# Mutating a minibinder against a DM13 domain-containing protein

The target was a DM13 domain-containing protein from Actinomycetes.

Target sequence: MRIRNLTSVVLLTAALTLSACGSDDGDTSSTAESSTGATTSPSTGTSADTDTSTDTSTGERTGTFEGLNGKSVAGTVTVTADAVSLAGFSSDEGPDLHVYLTNGTDEAAVSAGKEVDAIAYDEASQSFTLDGIDPGSYTDVVIHCDKAKAVFGAAPLA

Starting binder sequence: QYFRSKEGFFRALRNAQTPEEIIDLFERRMEYQRRNPDPDNMVRMFVFELKSGGFFFFAKDEKTGEQLSISAPVEDPNLRRRARELMRRQ

The predicted pose of the binder on its target:
Amino acid sequence: MRIRNLTSVVLLTAALTLSACGSDDGDTSSTAESSTGATTSPSTGTSADTDTSTDTSTGERTGTFEGLNGKSVAGTVTVTADAVSLAGFSSDEGPDLHVYLTNGTDEAAVSAGKEVDAIAYDEASQSFTLDGIDPGSYTDVVIHCDKAKAVFGAAPLA
Amino acid sequence: QYFRSKEGFFRALRNAQTPEEIIDLFERRMEYQRRNPDPDNMVRMFVFELKSGGFFFFAKDEKTGEQLSISAPVEDPNLRRRARELMRRQ
């Protein structure tokens, strides 16, 4: 039985990293092997449909979520003229989570922005219709807990 | 003592190890603030019961922007009743 939840999510230490980064000891010859096995027809190894057929010509913008204020929010968002769609989405659980179109990521930006719809914290794919909302004037998508007035995360749109 | 200043409250909340400790801190801090209103020593607090059955505890110092939220399971019926009472007081 391990009780490891009761966690205050504070500045968790990021870990270690540093594995080799810190010391690029000019390794030079250590590469002898890695380069020989990698060339198995890289460019189209999987041919299939690297479906890149012109997607963004439709005015579509996308973003990747980053958690804010100590929360975890992940996944991507796609915004078109008529919809906001979340993919690969997950968030820390909170009450009353909503998705907003905003210009900025603090509470003032949410207050001045446009609420799109309520969301589920644990459904990877969600899509919401933009009824009467023009998304082109907004720079960010924000996940916000309305009851707590707290921003959980944001995705800058590009 | 630690709950009488916002700094002490946040430190205690960051170090809390159990749902009972979190609930106790919120109870003491909400009561202290109600009896001792001071614009320079206020914490906005919010407690909510989650669909998973746990509780969401949120605290923010609006002047500095410091904030902390904790989602914790609360299984003891008495602790659940105390957490729900905090929800009603906010």

All the structures and effects described here were predicted by computation, and none was measured.

1. We began by mutating the binder's Gln17 to Asp, and the variant ranked about the same as the starting design. Gln17 sat in a loop and had no lasting contact with the target, while the aspartate only grazed the target's Met1, Ile3 and Arg4. The binder shifted, and its Arg44 lost a hydrogen bond to the backbone of target Lys149. The new negative charge apparently found no useful partner, so the starting sequence remained our working design, the best so far and the basis for the next variant.

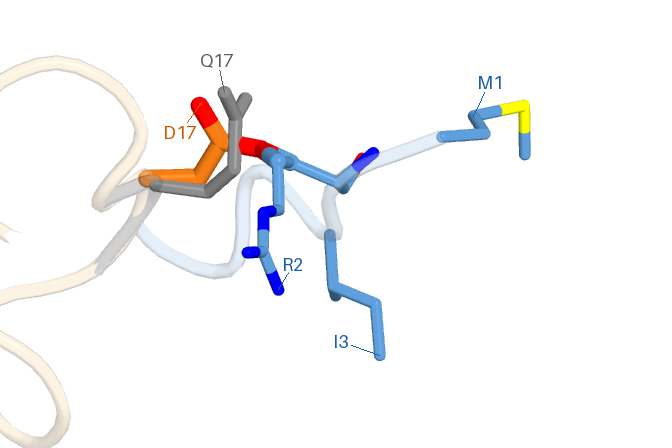
Gln17 to Asp near target Met1, Arg2 and Ile3, with the old binder overlaid on the new pose, the old side chain in gray, the new one in orange and target residues in blue. In every panel, a dashed line is a polar contact in that particular model; the text follows the consensus of the predictions, so the two can differ.

2. Next door in the same binder loop, Ala16 to Pro left predicted binding essentially unchanged. The alanine had made no steady contact, and the proline merely brushed target Ile3 as the pose shifted. Proline restricts the backbone, but this loop seemed to have little part in the interface, and we did not keep the mutation.

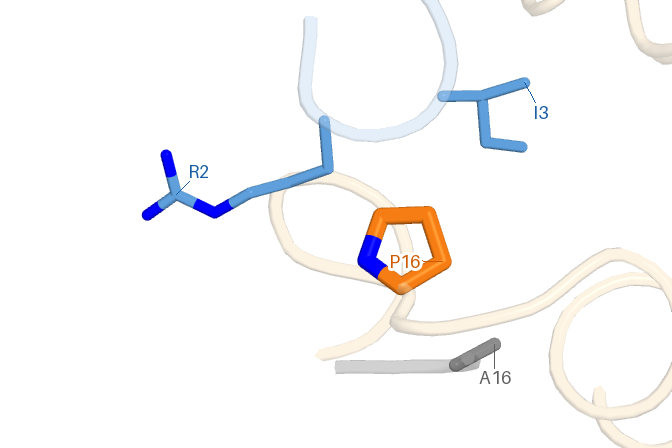
Ala16 to Pro, shown with target Arg2 and Ile3.

3. With Ala72 to Pro, in another binder loop, the modelled interface improved. Neither residue made steady contact with the target. The pose moved, however, so that binder Phe56 gained packing against target Ala148, while binder Arg44 lost its hydrogen bond to the backbone of target Lys149. A stiffer loop just after the third strand may have helped seat the sheet, although the contacts alone did not establish that. Pro72 went into the working design.

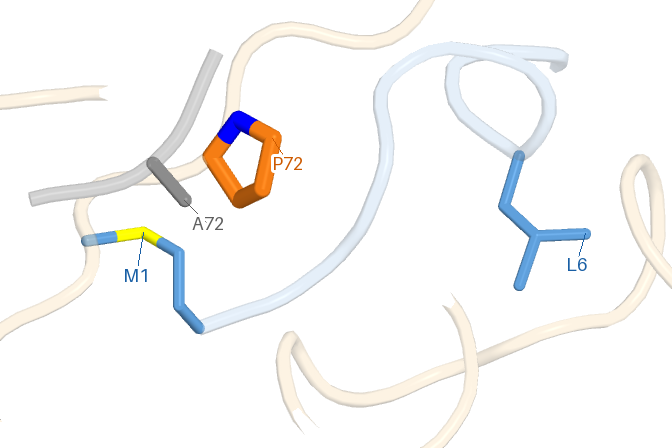
Ala72 to Pro, shown with target Met1 and Leu6.

4. The next variant combined Phe46 to Tyr with Ser52 to Lys, and it ranked far worse. In the working design, Phe46 on the binder's first strand had packed against the target's Pro95, Lys147 and Ala148, and Ser52, in the following loop, had hydrogen-bonded to target Glu93. The variant could not be placed reliably on the target, so we had no new contacts to inspect. The tyrosine's extra hydroxyl may have been hard to accommodate, or the long lysine may have been a poor substitute for serine, despite a charge that complements glutamate. We could not separate the two effects and dropped both mutations.

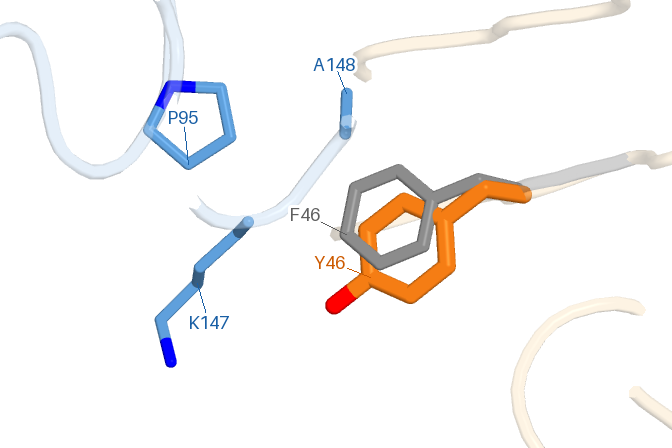
Phe46 to Tyr beside target Pro95, Lys147 and Ala148, with the variant overlaid on the earlier design's pose.

5. On the binder's third strand, Gln67 to Glu together with Leu68 to Phe made predicted binding stronger. Gln67 had packed against target Asn69. The glutamate, similar in size but negatively charged, kept that packing and added a salt bridge to target Lys71. Position 68 had no steady contact as either leucine or phenylalanine. As the pose adjusted, binder Ser71 also gained a hydrogen bond to the backbone of target Glu93. The charge pairing was a plausible source of the gain, but the mutations came as a pair, and we carried both forward.

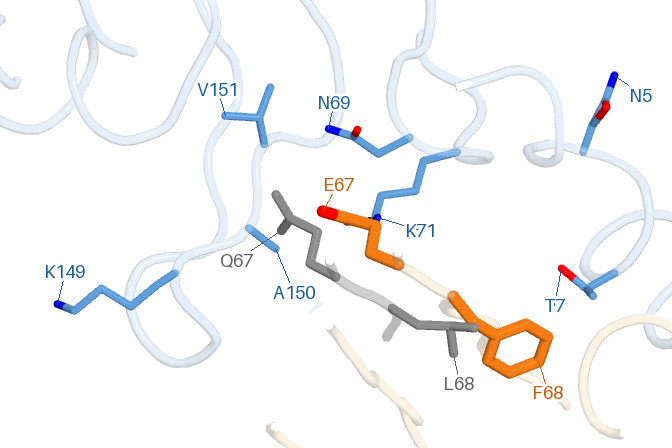
Gln67 to Glu and Leu68 to Phe, with nearby target residues including Asn69, Lys71, Ala150 and Val151.

6. Mutating Glu66 to Ala, on the same strand, made no appreciable difference to the ranking. The pose shifted, but neither side chain engaged the target in a sustained way. Neighbors along a strand usually point in opposite directions, which may be why this glutamate was dispensable while the one beside it reached the target. The working design kept Glu66.

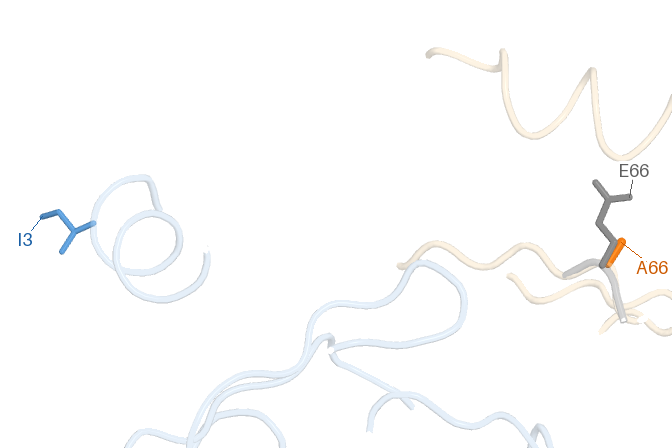
Glu66 to Ala, shown with target Ile3.

7. Leu13 to Met, in the binder's first helix, gave a variant expected to bind about as well as the working design. Neither residue held a contact with the target. In the shifted pose, binder Phe68 packed against target Gly70, while both the Glu67 salt bridge to target Lys71 and the Ser71 bond to the target's Glu93 backbone disappeared. The level ranking suggested that these polar contacts could be traded for others. We stayed with leucine.

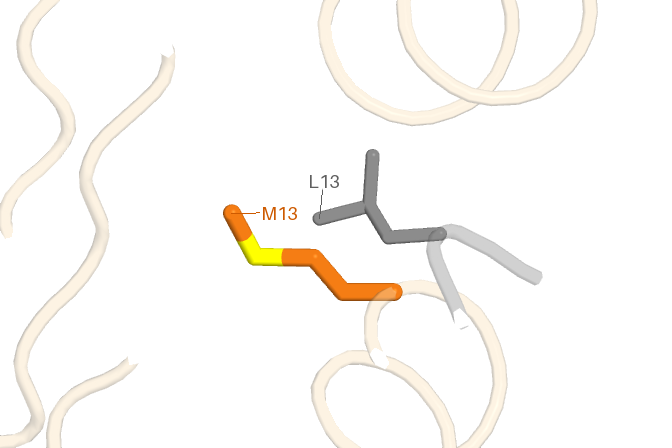
Leu13 to Met, with no target residue near enough to be drawn.

8. We then tried Ser52 to Asp on its own, and the modelled interface deteriorated. The binder's serine had hydrogen-bonded to target Glu93 through both its backbone and its side chain. The aspartate made no stable contact, and the binder adopted a different pose. Aspartate lacks serine's hydrogen-donating hydroxyl and would also bring a negative charge up against a glutamate. Taken with the earlier lysine variant, this suggested that the site suited a small, neutral hydrogen-bond donor, and Ser52 was retained.

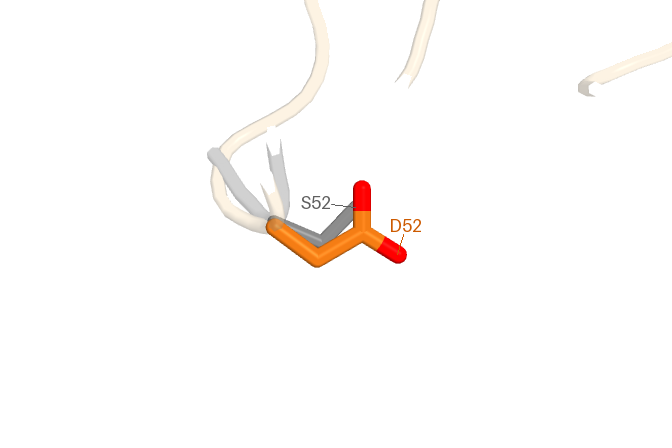
Ser52 to Asp, with the old binder overlaid on the new pose and no target residue within drawing range.

9. Pairing Leu50 to Tyr with Glu67 to Lys was predicted to destabilize the complex severely. Leu50, on the binder's first strand, had rested on the target loop formed by Glu93, Gly94 and Pro95. Glu67 had packed on target Asn69 and formed the salt bridge with target Lys71. No dependable pose emerged for the variant. A bulky ring may have crowded the loop, and reversing the charge at position 67 would have set one lysine against another. Either could have been responsible, and neither mutation was kept.

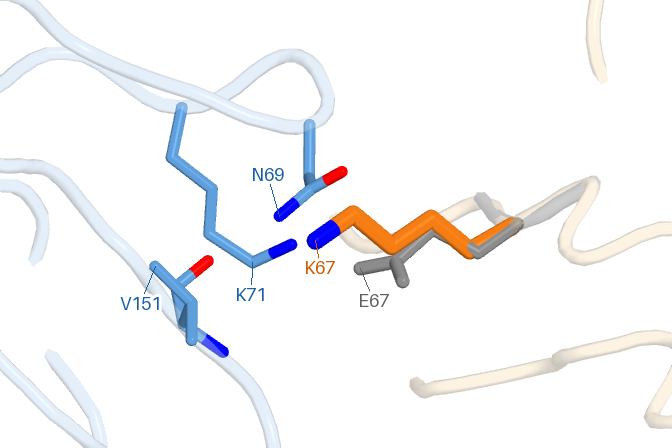
Glu67 to Lys near target Asn69, Lys71 and Val151, with the variant overlaid on the earlier design's pose.

10. When Phe58 to Ile was combined with Pro72 to Ile, the ranking held roughly steady. On the binder's second strand, Phe58 had covered target Ala148 and Ala150, whereas the smaller isoleucine reached only Ala148. Position 72 still made no regular contact. The binder moved, and its Lys60 gained a hydrogen bond to the backbone of target Lys149. In exchange, binder Arg44 lost its bond to the backbone of target Ala148, Phe46 lost its packing on that alanine, and the Glu67 salt bridge broke. Gains and losses may have cancelled, and the working design stayed as it was.

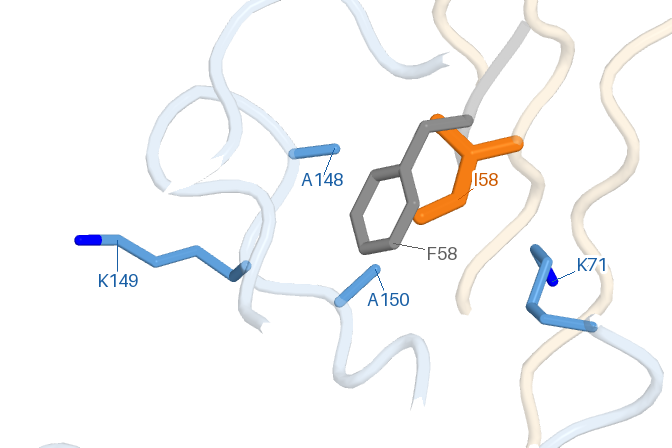
Phe58 to Ile, shown with target Lys71, Ala148, Lys149 and Ala150.

11. Leu50 to Met, made alone, left predicted binding much weaker. The binder's leucine had lain across target Glu93, Gly94 and Pro95, but in the shifted pose the methionine packed only against Glu93. Both side chains are hydrophobic, so shape was the likelier issue. Glycine leaves the backbone exposed, and a compact, branched leucine could probably settle against that surface and the adjoining proline ring better than a longer, more flexible methionine. Leu50 stayed.

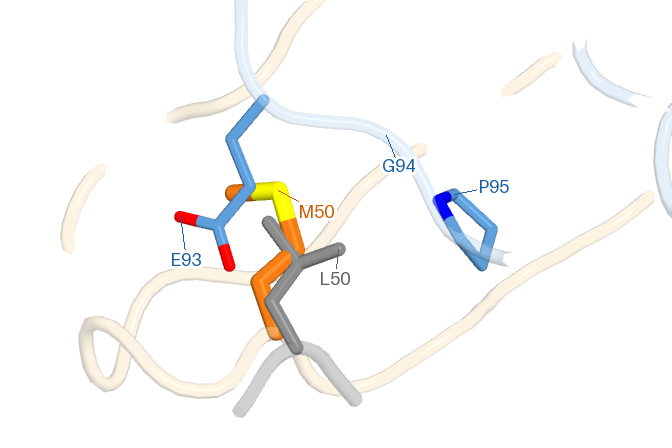
Leu50 to Met beside target Glu93, Gly94 and Pro95.

12. At the same binder position, Leu50 to Arg also ranked far worse. Where leucine had fitted against the target's Glu93 to Pro95 loop, we now had no trustworthy binding pose at all. Arginine might in principle have paired with Glu93, but nothing suggested that this made up for the packing. Tyrosine, methionine and arginine all reach farther than leucine, so a need for a compact hydrophobic side chain fitted every variant tried here. We again kept leucine.

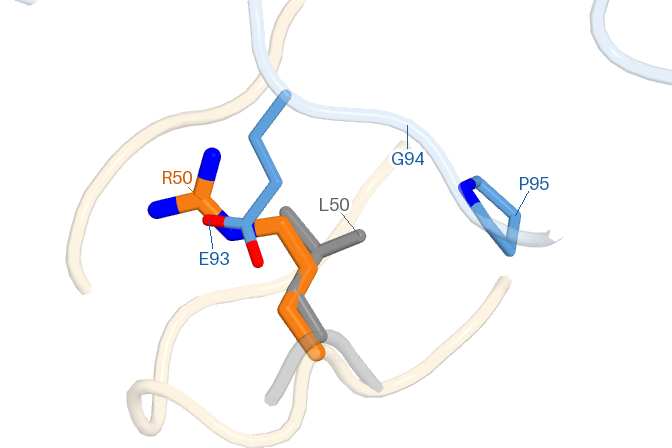
Leu50 to Arg beside target Glu93, Gly94 and Pro95, with the variant overlaid on the earlier design's pose.

13. Phe46 to Gln, also on the binder's first strand, was predicted to stabilize the complex. By this stage the phenylalanine packed only against target Ala148. With a shift in pose, the glutamine instead hydrogen-bonded to the backbone of target Lys147. That lysine lies in a helical stretch, and a flexible amide can donate a hydrogen bond to an available carbonyl, which a phenyl ring cannot. The earlier tyrosine variant had also offered a polar group, but on a rigid ring and alongside another mutation. We inferred that a slender polar side chain suited this spot, and Gln46 joined the working design.

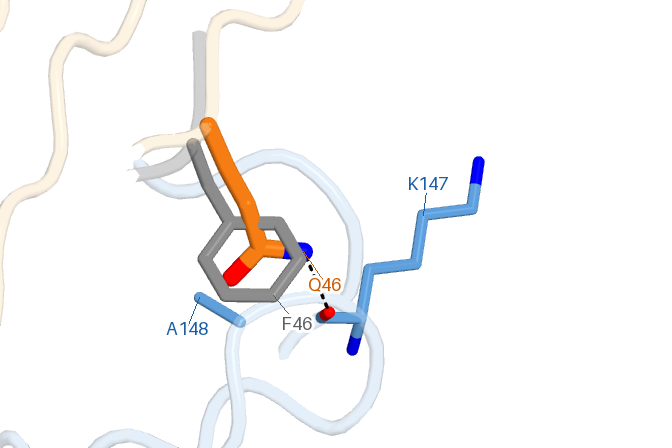
Phe46 to Gln beside target Lys147 and Ala148.

14. Glu67 to Gln with Phe68 to Leu restored the binder's original third-strand residues, and the variant was expected to be a weaker binder. Glutamine still packed on target Asn69 but could not form the salt bridge with target Lys71. Phe68 had only skimmed target Leu6, and the leucine made no steady contact. The pose shifted, and binder Ser71 lost its hydrogen bond to the backbone of target Glu93. This mirrored variant 5 and supported keeping the pair, though it still did not separate their contributions.

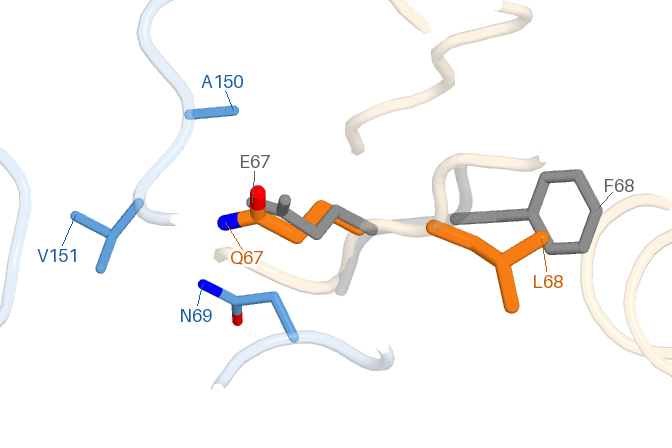
Glu67 to Gln and Phe68 to Leu near target Asn69, Ala150 and Val151, with the old binder overlaid on the new pose.

15. Combining Pro19 to Asn with Phe58 to Ile gave a variant that ranked better. Pro19, in the binder's second helix, had lightly touched target Met1 and Ile3, and the asparagine had no persistent contact. As before, Ile58 packed on target Ala148 and gave up Ala150. This time the shift brought binder Phe48 onto target Ala148 and binder Phe56 onto target Lys71, and binder Lys60 formed a salt bridge with target Glu107. A smaller residue at position 58 may have let its neighbors settle closer. However, Ile58 had brought no net gain in variant 10, with a different partner mutation and Phe46 still present, so we could not credit it alone. Both mutations entered the working design.

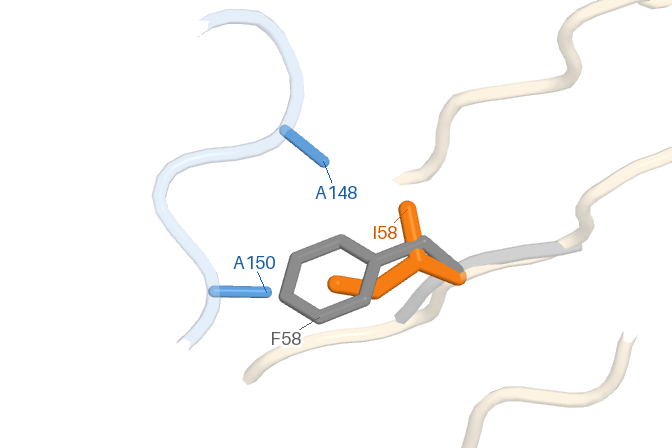
Phe58 to Ile beside target Ala148 and Ala150, with the old binder overlaid on the new pose.

16. With Phe56 to Ala, the modelled interface deteriorated sharply. From the binder's second strand, the phenylalanine had packed against target Lys71, Pro95, Ala148 and Phe152, bridging parts of the target that lie far apart in sequence. The alanine variant had no convincing pose. A methyl group presumably left most of that space unfilled, which pointed to the ring as a central anchor, and we kept Phe56.

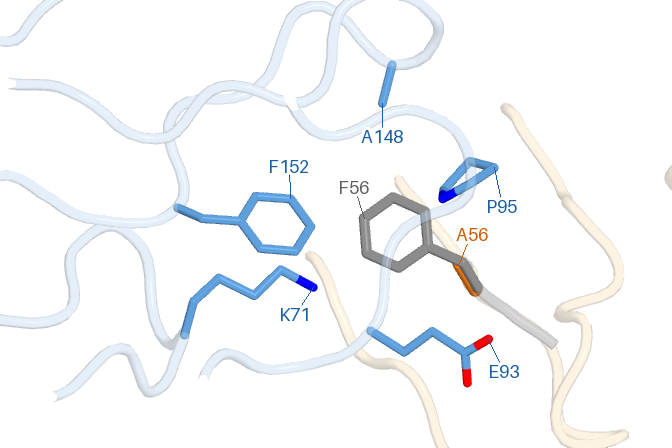
Phe56 to Ala, shown with target Lys71, Glu93, Pro95, Ala148 and Phe152.

The best design overall was therefore variant 15, which ranked far better than the start and had a confidently predicted interface. It carried Pro19 to Asn, Phe46 to Gln, Phe58 to Ile, Gln67 to Glu, Leu68 to Phe and Ala72 to Pro.

Final binder sequence: QYFRSKEGFFRALRNAQTNEEIIDLFERRMEYQRRNPDPDNMVRMQVFELKSGGFFFIAKDEKTGEEFSISPPVEDPNLRRRARELMRRQ

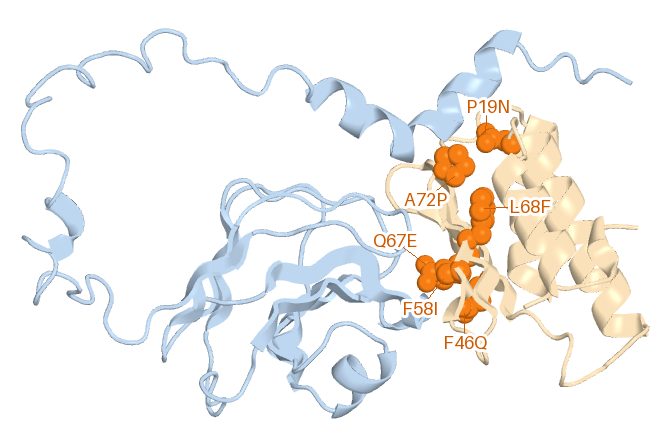
The whole final complex, with the target in pale blue, the binder in pale orange and the side chains that differ from the start as orange spheres.

For this target, the predictions favored a binder sheet with a well-fitted hydrophobic center. That meant a large ring at binder position 56, against target Lys71, Pro95, Ala148 and Phe152, and a compact, branched leucine at position 50, over target Glu93, Gly94 and Pro95. Binder Phe48, which was never varied, added packing on target Pro95, Lys147 and Ala148, and a medium-sized isoleucine sufficed at position 58.

Around that center, the predictions favored polar side chains matched to particular partners. Glutamine at binder position 46 bonded to the backbone of target Lys147, and a small serine at position 52 bonded to target Glu93. Glutamate at position 67, tested together with Phe68, paired with target Lys71. Proline at position 72 helped without any steady contact of its own. Several unmutated binder residues completed the rim: Arg44 bonded to the target's Ala148 backbone, Lys60 to its Glu107 and its Lys149 backbone, Ser69 to its Lys71, and the Lys51 backbone and Ser71 to its Glu93.

The changes to avoid, by these predictions, were shrinking binder Phe56 to alanine, putting a longer or charged side chain at position 50, and placing an acid at position 52 beside target Glu93. Tyrosine at 46 and lysine at 52 or 67 were also suspect, although each was tested only alongside another mutation.